User: This site poses a mixed chemical problem: a small helical binder has to cover a greasy, leucine-rich surface while also satisfying the charged and polar groups around it. The target is a ParB/Sulfiredoxin domain-containing protein from Burkholderiales, and the binder is a 93-residue minibinder.

Target sequence: MREERLDPLLVQLVAQGATLEESHRDGRRYTLIAGHQRLPISAVLGVKLEREGHIRPLCRLSSKTLWVASN

Starting binder sequence: LEKQFRRLASLAKQLEEILEEVEEEEEEEEFEVDDETISTLLASFRSINQIQKEIRKSGENSEEVEILRIFIKQIKQLLFSIVFALLRKKINN

Predicted starting complex, target first:
Amino acid sequence: MREERLDPLLVQLVAQGATLEESHRDGRRYTLIAGHQRLPISAVLGVKLEREGHIRPLCRLSSKTLWVASN
Amino acid sequence: LEKQFRRLASLAKQLEEILEEVEEEEEEEEFEVDDETISTLLASFRSINQIQKEIRKSGENSEEVEILRIFIKQIKQLLFSIVFALLRKKINN
Repeated sequence: MREERLDPLLVQLVAQGATLEESHRDGRRYTLIAGHQRLPISAVLGVKLEREGHIRPLCRLSSKTLWVASN
Repeated sequence: LEKQFRRLASLAKQLEEILEEVEEEEEEEEFEVDDETISTLLASFRSINQIQKEIRKSGENSEEVEILRIFIKQIKQLLFSIVFALLRKKINN
């Protein structure tokens, strides 16, 4: 399955309240969070979401950054 | 509000069927989601957005609206579960 086919679904997940947790300790590790579900995702995907304007930082802590939908 | 409730019930049935199929195939390494399923999921997000807008526009704060909000939350959980399962398969392949 090609990753790009799922990108619009990920954008919608985030728009509906899913968040990303970026850990600064583990070499910029991103975790997708929605309700009780967590899924590690690649940093490439996290950076792409930011570059395309889909996420913004909610808060920056020493050990992590919490990202939410831009709008 | 009965119109919105029927739309949500139809959507819930459709998404439950998709989730069962995806979770069943999650243990089968050769399942690949088709474009129609992806389009249906995207349309589902659009439907939820529209219903939420209709509720906000009404300005109503009744028990029926609260029931709709709970139902919307449940449908979002279904959508999240489906998309997480698809993303999990992508990572494993």

How does the starting binder meet that problem?

Model: Both the complexes and the binding outcomes here are computed from models, not measured. In the starting model, binder helices 2 and 3 do most of the work. I38, L41, L42 and F45 on helix 2, with V83, F84, L86 and L87 on helix 3, cover target leucines including L6, L9, L13 and L39. At the edges, binder D35 forms a salt bridge with target R5, while N49 and K76 hydrogen-bond to target Q16. This is the first parent sequence.

User: Does V33L+K76H make this binder a better binder?

Model: No, it is predicted to be a worse one. Binder V33, in the loop before helix 2, uses its backbone to hydrogen-bond to target R5. L33 keeps that bond and adds packing against target M1. On helix 3, H76 keeps K76's hydrogen bond to target Q16 and also packs against it. These contacts don't explain the decline, and the parent sequence stays.

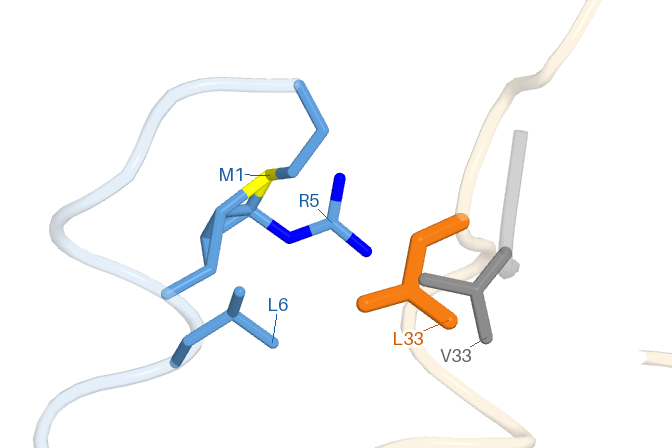
Binder V33L beside target M1, R5 and L6, with the old side chain gray, the new one orange and the target's residues blue. The close-ups each come from a single predicted structure, whose polar contacts are dashed; the text counts only contacts that most of the models share.

User: Will V33Y+V83L+F84Y+L86W let the binder engage the target more strongly?

Model: No, far less strongly, by prediction. In the parent sequence, F84 on helix 3 spans target L13, L32, A34, Q37, R38 and L39; V83 covers L9 and L13, and L86 touches L6. The model can't place this variant reliably, so its new contacts are unknown. One possible reason is that tyrosine brings a polar hydroxyl into F84's largely greasy surroundings, but four changes came together. The parent sequence stays.

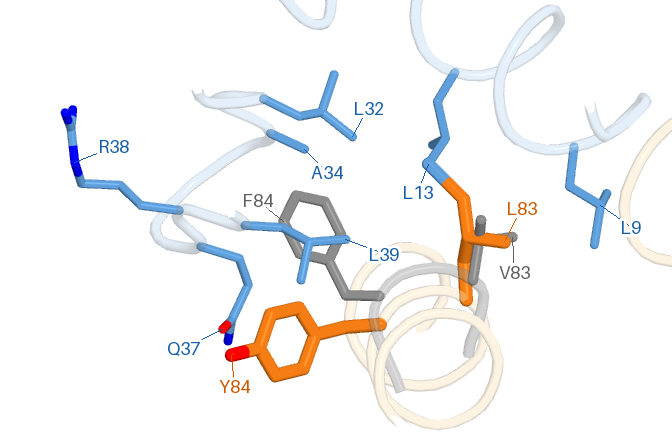
Binder F84Y and V83L near target L9, L13, L32, A34, Q37, R38 and L39.

User: What's the binding outcome of F45Q+F80V?

Model: A large predicted reduction. F45 on helix 2 packs against target L9, Q12, L13 and Q16, but Q45 keeps only Q12. On helix 3, V80 retains F80's contacts with L13 and A34 and loses Q16. The V33 and K76 hydrogen bonds disappear too. Swapping two aromatic rings for a polar chain and a smaller one probably leaves the leucines less well covered. The variant is not carried forward.

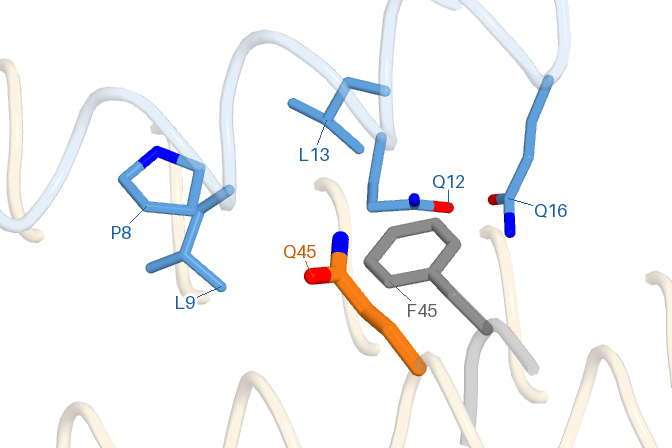
Binder F45Q near target P8, L9, Q12, L13 and Q16.

User: Does F45W+F84L+L86A+K90E make this binder a better binder?

Model: No, it is predicted to be a much worse one. The parent sequence has F45 and F84 on the leucine-rich surface, L86 on target L6, and K90 near target E3 and L6. With all four changed, the model settles on no dependable arrangement. L84 and A86 offer less greasy surface than the residues they replace, which may contribute, though no single change can be blamed. The parent sequence stays.

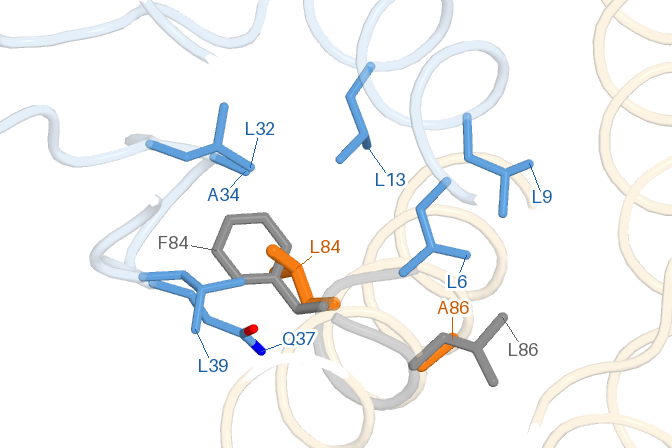
Binder F84L and L86A near target L6, L9, L13, L32, A34, Q37 and L39.

User: Will L41F+N49Q let the binder engage the target more strongly?

Model: No, the prediction is far less strongly. On helix 2, F41 still packs against target L9, as L41 did. Q49 hydrogen-bonds to target Q12 instead of Q16, perhaps because its side chain is longer. Binder R88 gains a bond to the backbone of target R38, but V33's bond to R5, F45's contact with L9 and L86's contact with L6 are lost. The parent sequence is unchanged.

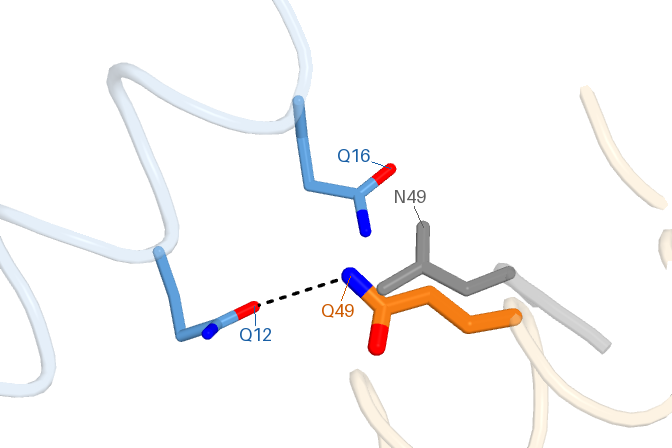
Binder N49Q near target Q12 and Q16.

User: What's the binding outcome of E32K+I91M?

Model: No meaningful shift is predicted. Binder residue 32, in the loop before helix 2, has no steady target contact with either side chain. Near the end of helix 3, I91 packs against target L39, whereas M91 packs against I41. One greasy contact replaces another, which may be why the result holds level. The parent sequence stays.

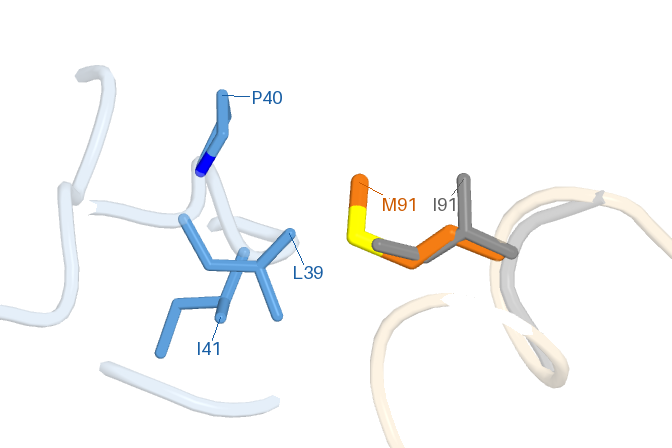
Binder I91M near target L39, P40 and I41.

User: Does F31D+I48L+I51T+F80Y make this binder a better binder?

Model: Yes, by prediction it does. D31, in the loop, makes a backbone hydrogen bond to target R2, where F31 had no steady contact. L48 on helix 2 packs more firmly against Q16 than I48 did; residue 51 has no steady contact either way. On helix 3, Y80 keeps L13 and A34, adds G35, and hydrogen-bonds through its side chain to the backbone of Q16. N49 and Q52 also gain bonds, to Q12 and Q16, though K76 loses its own. The added polar contacts may help, but the credit can't be divided. All four changes enter the new parent sequence.

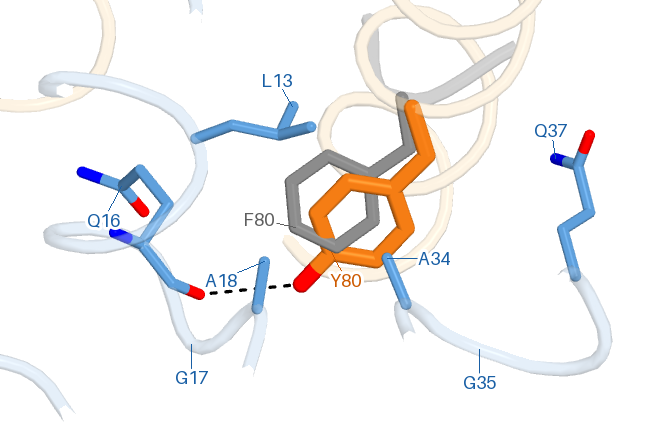
Binder F80Y near target L13, Q16, G17, A18, A34, G35 and Q37.

User: Will K76T+Y80M+F84Q+L87D let this new parent sequence engage the target more strongly?

Model: No, it is predicted to engage far less strongly. All four positions are on helix 3. T76 still packs against target Q16, and M80 covers L13, L32, A34 and Q37 but loses Y80's hydrogen bond. Q84 gains bonds to Q37 and the backbone of R38, yet packs only against L39. D87 keeps L39 and loses L6. The binder shifts, and helix 2 loses contacts with L6, L9 and Q16. A negative charge at 87, among leucines, is a plausible burden. The parent sequence stays.

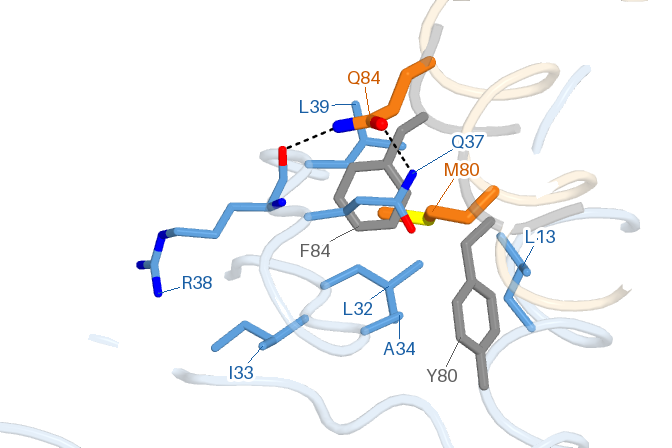
Binder Y80M and F84Q near target L13, L32, I33, A34, Q37, R38 and L39.

User: What's the binding outcome of L42W+R88T?

Model: A large reduction, according to the prediction. L42 on helix 2 packs against target P8 and L9, and R88 on helix 3 packs against L39. The model offers no trustworthy placement for the replacements. Tryptophan's bulk may be hard to fit at 42, but the two changes aren't separated. The parent sequence is kept.

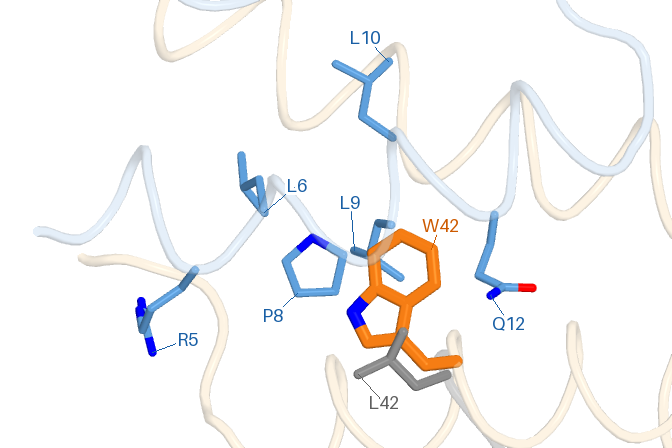
Binder L42W, with the variant laid onto the earlier design's pose, near target R5, L6, P8, L9, L10 and Q12.

User: Does I38F+L41F make this binder a better binder?

Model: No, the prediction is a much worse one. On helix 2, I38 packs against target R5, L6 and L9; F38 instead meets P8 and L9. F41 keeps L41's contact with L9. R88 gains a bond to the backbone of R38, but both the D35 salt bridge and the V33 backbone bond to R5 vanish. The larger rings may disturb how helix 2 sits. The parent sequence stays.

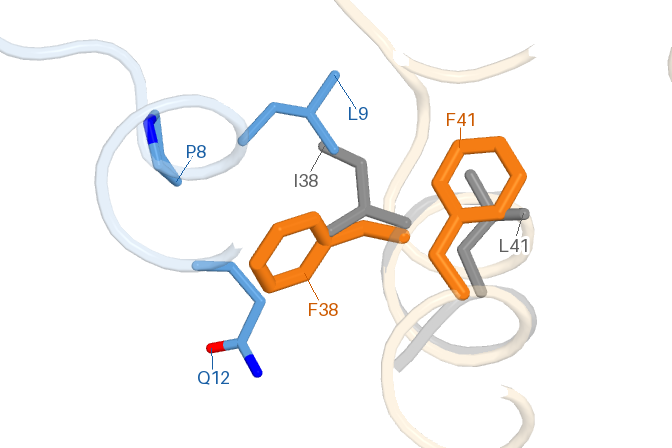
Binder I38F and L41F, with the old binder laid onto the new pose, near target P8, L9 and Q12.

User: Will V33F+L42M+S81A+K90Q let the binder engage the target more strongly?

Model: No, about as strongly, by prediction. F33 keeps the backbone bond to target R5 and adds L6. M42 retains P8 and L9 and adds Q12. On helix 3, A81 loses S81's hydrogen bond to Q37, while Q90 still packs against L6. The added packing may offset the lost bond. The parent sequence is unchanged.

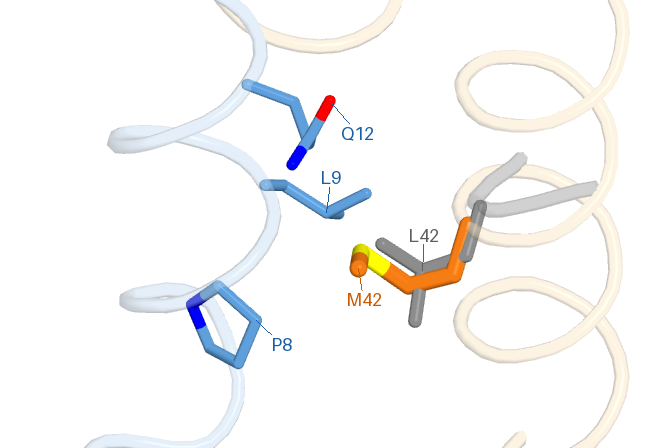
Binder L42M near target P8, L9 and Q12.

User: What's the binding outcome of K76W+V83I?

Model: A large predicted reduction. On helix 3, W76 still packs against target Q16, and I83 still covers L9 and L13. Across on helix 2, however, I38 loses L6 and L9, and L48 loses Q16. The changed residues' own contacts don't explain the drop. The parent sequence stays.

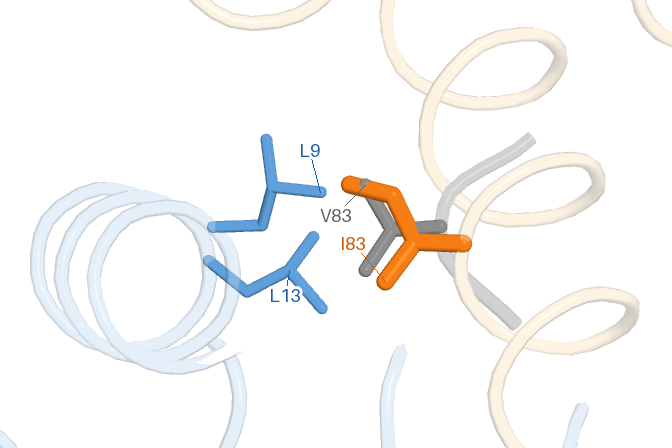
Binder V83I near target L9 and L13.

User: Does I38D+L48Q+V83L+K90E make this binder a better binder?

Model: No, a far worse one is predicted. In the parent sequence, I38 covers target R5, L6 and L9, L48 packs against Q16, V83 covers L9 and L13, and K90 packs against L6. The variant's placement is too uncertain to read new contacts. D38 would put a charge where a greasy side chain meets leucines, a likely problem, but not an isolated one. The parent sequence stays.

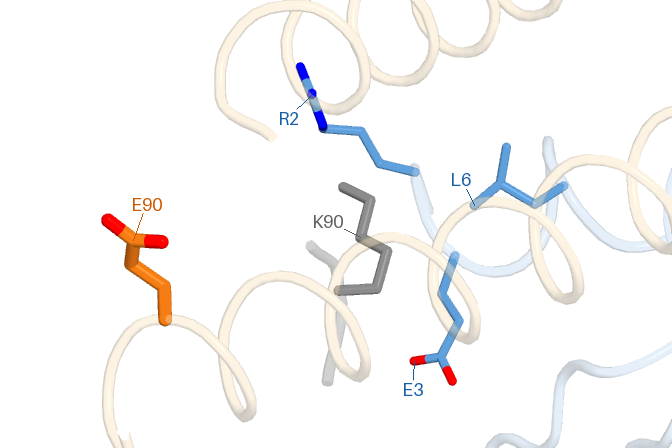
Binder K90E, with the variant laid onto the earlier design's pose, near target R2, E3 and L6.

User: Will K90E+I91Q let the binder engage the target more strongly?

Model: Yes, more strongly, the prediction says. Near the end of helix 3, E90 keeps K90's contact with target L6 and adds R2, a pairing of opposite charges that may help. Q91 keeps I91's packing against L39 and hydrogen-bonds to the backbone of P40. Their separate effects are unknown. Both changes join the parent sequence.

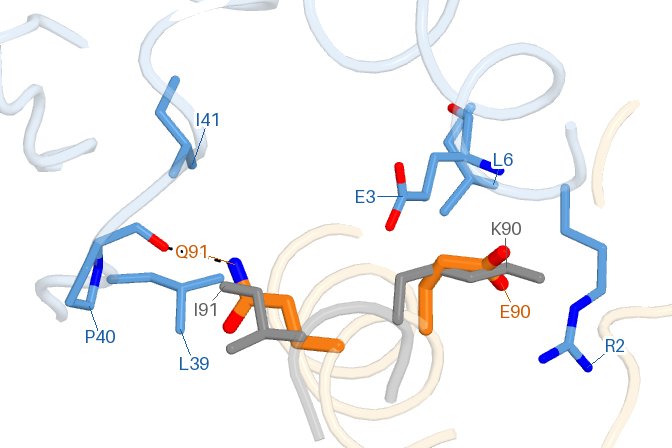
Binder K90E and I91Q near target R2, E3, L6, L39, P40 and I41.

User: What's the binding outcome of Y80F+E90A?

Model: No meaningful shift is expected. F80 loses Y80's hydrogen bond to the backbone of target Q16 but packs against Q16, L13 and A34. A90 gives up R2 and L6 and touches E3. K76 gains a bond to Q16's backbone, which may compensate. Neither Y80's hydroxyl nor E90's charge looks essential here, unless the two effects cancel. The parent sequence keeps Y80 and E90.

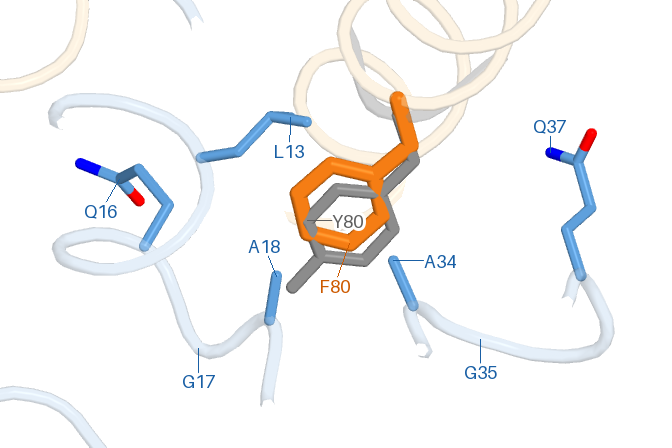
Binder Y80F near target L13, Q16, G17, A18, A34, G35 and Q37.

User: Does D35L+L48S+V83L+F84S make this binder a better binder?

Model: No, it is predicted to be a much worse one. The parent sequence relies on D35's salt bridge with target R5, L48's packing on Q16, V83's cover of L9 and L13, and F84's broad contact from L13 to L39. No reliable arrangement emerges for the variant. Losing both D35's charge and F84's ring is a plausible cause, though the four changes can't be untangled. The parent sequence stays.

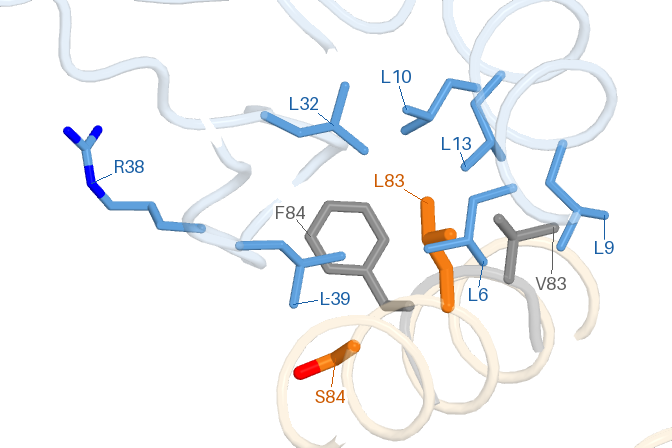
Binder F84S and V83L near target L6, L9, L10, L13, L32, R38 and L39.

User: Will Y80M+L87V let the binder engage the target more strongly?

Model: No, far less strongly, as predicted. M80 keeps target L13 and A34 but loses the hydrogen bond to Q16's backbone. V87 still touches L6 and L39, and F84 loses I33. Valine's smaller side chain may fill less space beside those leucines. The parent sequence is retained.

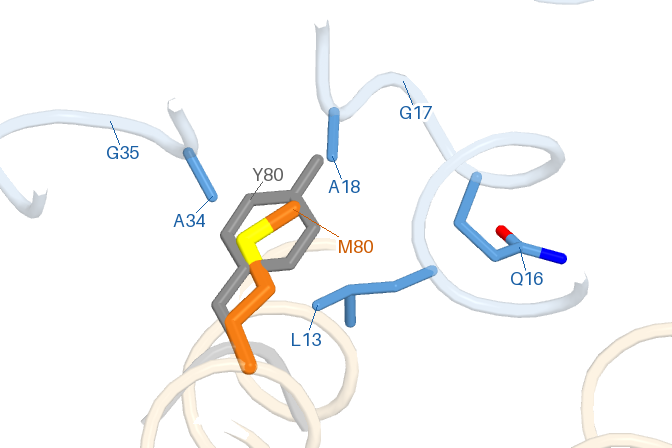
Binder Y80M near target L13, Q16, G17, A18, A34 and G35.

User: What's the binding outcome of L1M+L87F?

Model: An improvement, by prediction. Binder residue 1 has no steady target contact before or after. On helix 3, L87 packs against target L6 and L39; F87 keeps both and reaches E3, L10, L32, I41 and L45. Q91 also gains contact with E3, including a hydrogen bond, while S81 loses its bond to Q37. The larger aromatic ring probably covers more of the greasy surface. Both changes enter the parent sequence.

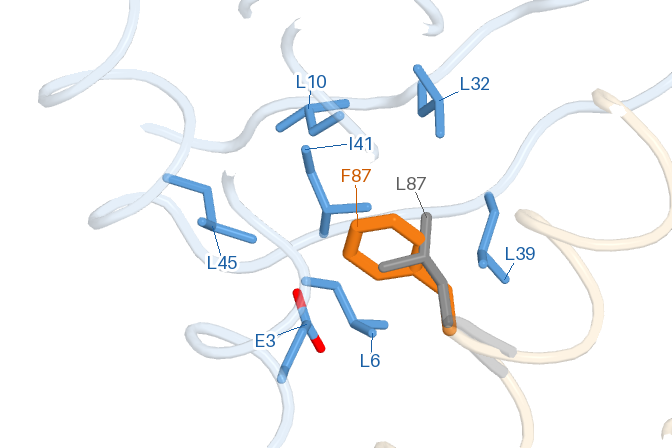
Binder L87F near target E3, L6, L10, L32, L39, I41 and L45.

User: Does Q52N+V83I make this binder a better binder?

Model: No, a much worse one, the prediction says. On helix 2, N52 loses Q52's hydrogen bond to target Q16, perhaps because its side chain is shorter. I83 still packs against L9 and L13. K76 regains a bond to Q16, but F45 loses L9 and L13, and L48 loses Q16. The parent sequence stays.

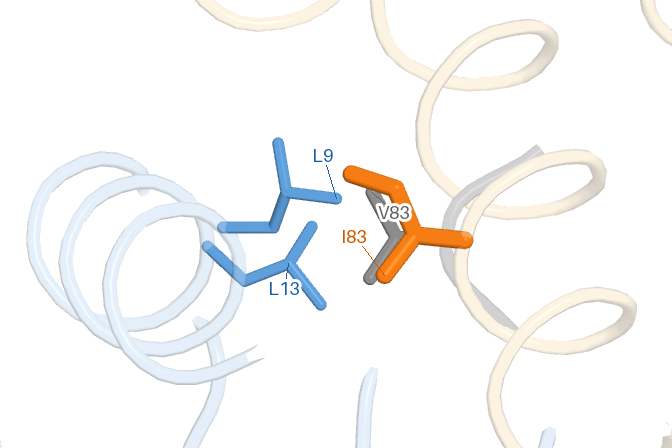
Binder V83I near target L9 and L13.

User: Which sequence stands as the best, and what does it carry?

Model: The best is the parent sequence with L1M+L87F added. Relative to the start it carries L1M, F31D, I48L, I51T, F80Y, L87F, K90E and I91Q, and it is predicted to bind far better.

Final binder sequence: MEKQFRRLASLAKQLEEILEEVEEEEEEEEDEVDDETISTLLASFRSLNQTQKEIRKSGENSEEVEILRIFIKQIKQLLYSIVFALFRKEQNN

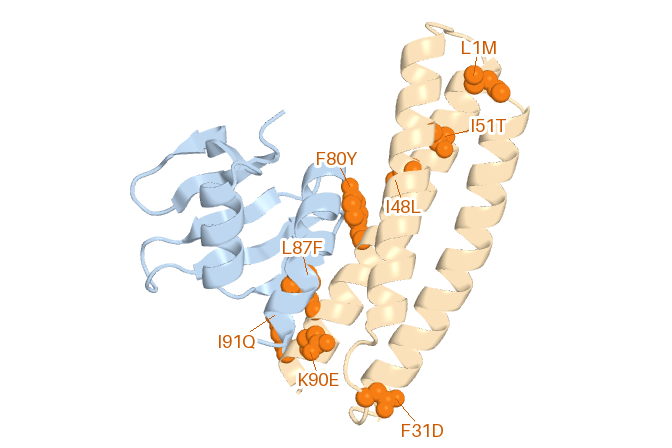
The whole final complex, with the target pale blue, the binder pale orange, and the side chains that differ from the start shown as orange spheres.

User: So what does this target want from a binder?

Model: The predictions favor a greasy core built from two helices. On helix 2, keep I38, L41 and L42 over target L6, P8 and L9, with F45 reaching L13. Phenylalanine at 38 and 41 fares badly in combination, while methionine at 42 is tolerated.

On helix 3, keep F84: every variant that replaces it, with tyrosine, leucine, glutamine or serine, is predicted to be far worse, though always alongside other changes. Keep V83 too, since isoleucine and leucine appear only in variants that fall far behind, even when its contacts persist. At 87, a large aromatic is favored; valine and aspartate both sit in much weaker combinations.

Around that core, match the polar edge. D35 suits target R5, and N49 and Q52 suit Q12 and Q16. Position 80 accepts tyrosine or phenylalanine, while methionine there appears only in losing combinations. Position 90 is more forgiving, and Q91 can serve both E3 and the backbone of P40. Above all, avoid putting charge or small polar side chains where the binder must cover leucines. Because most changes were made together, these are leanings to test one position at a time, not settled rules.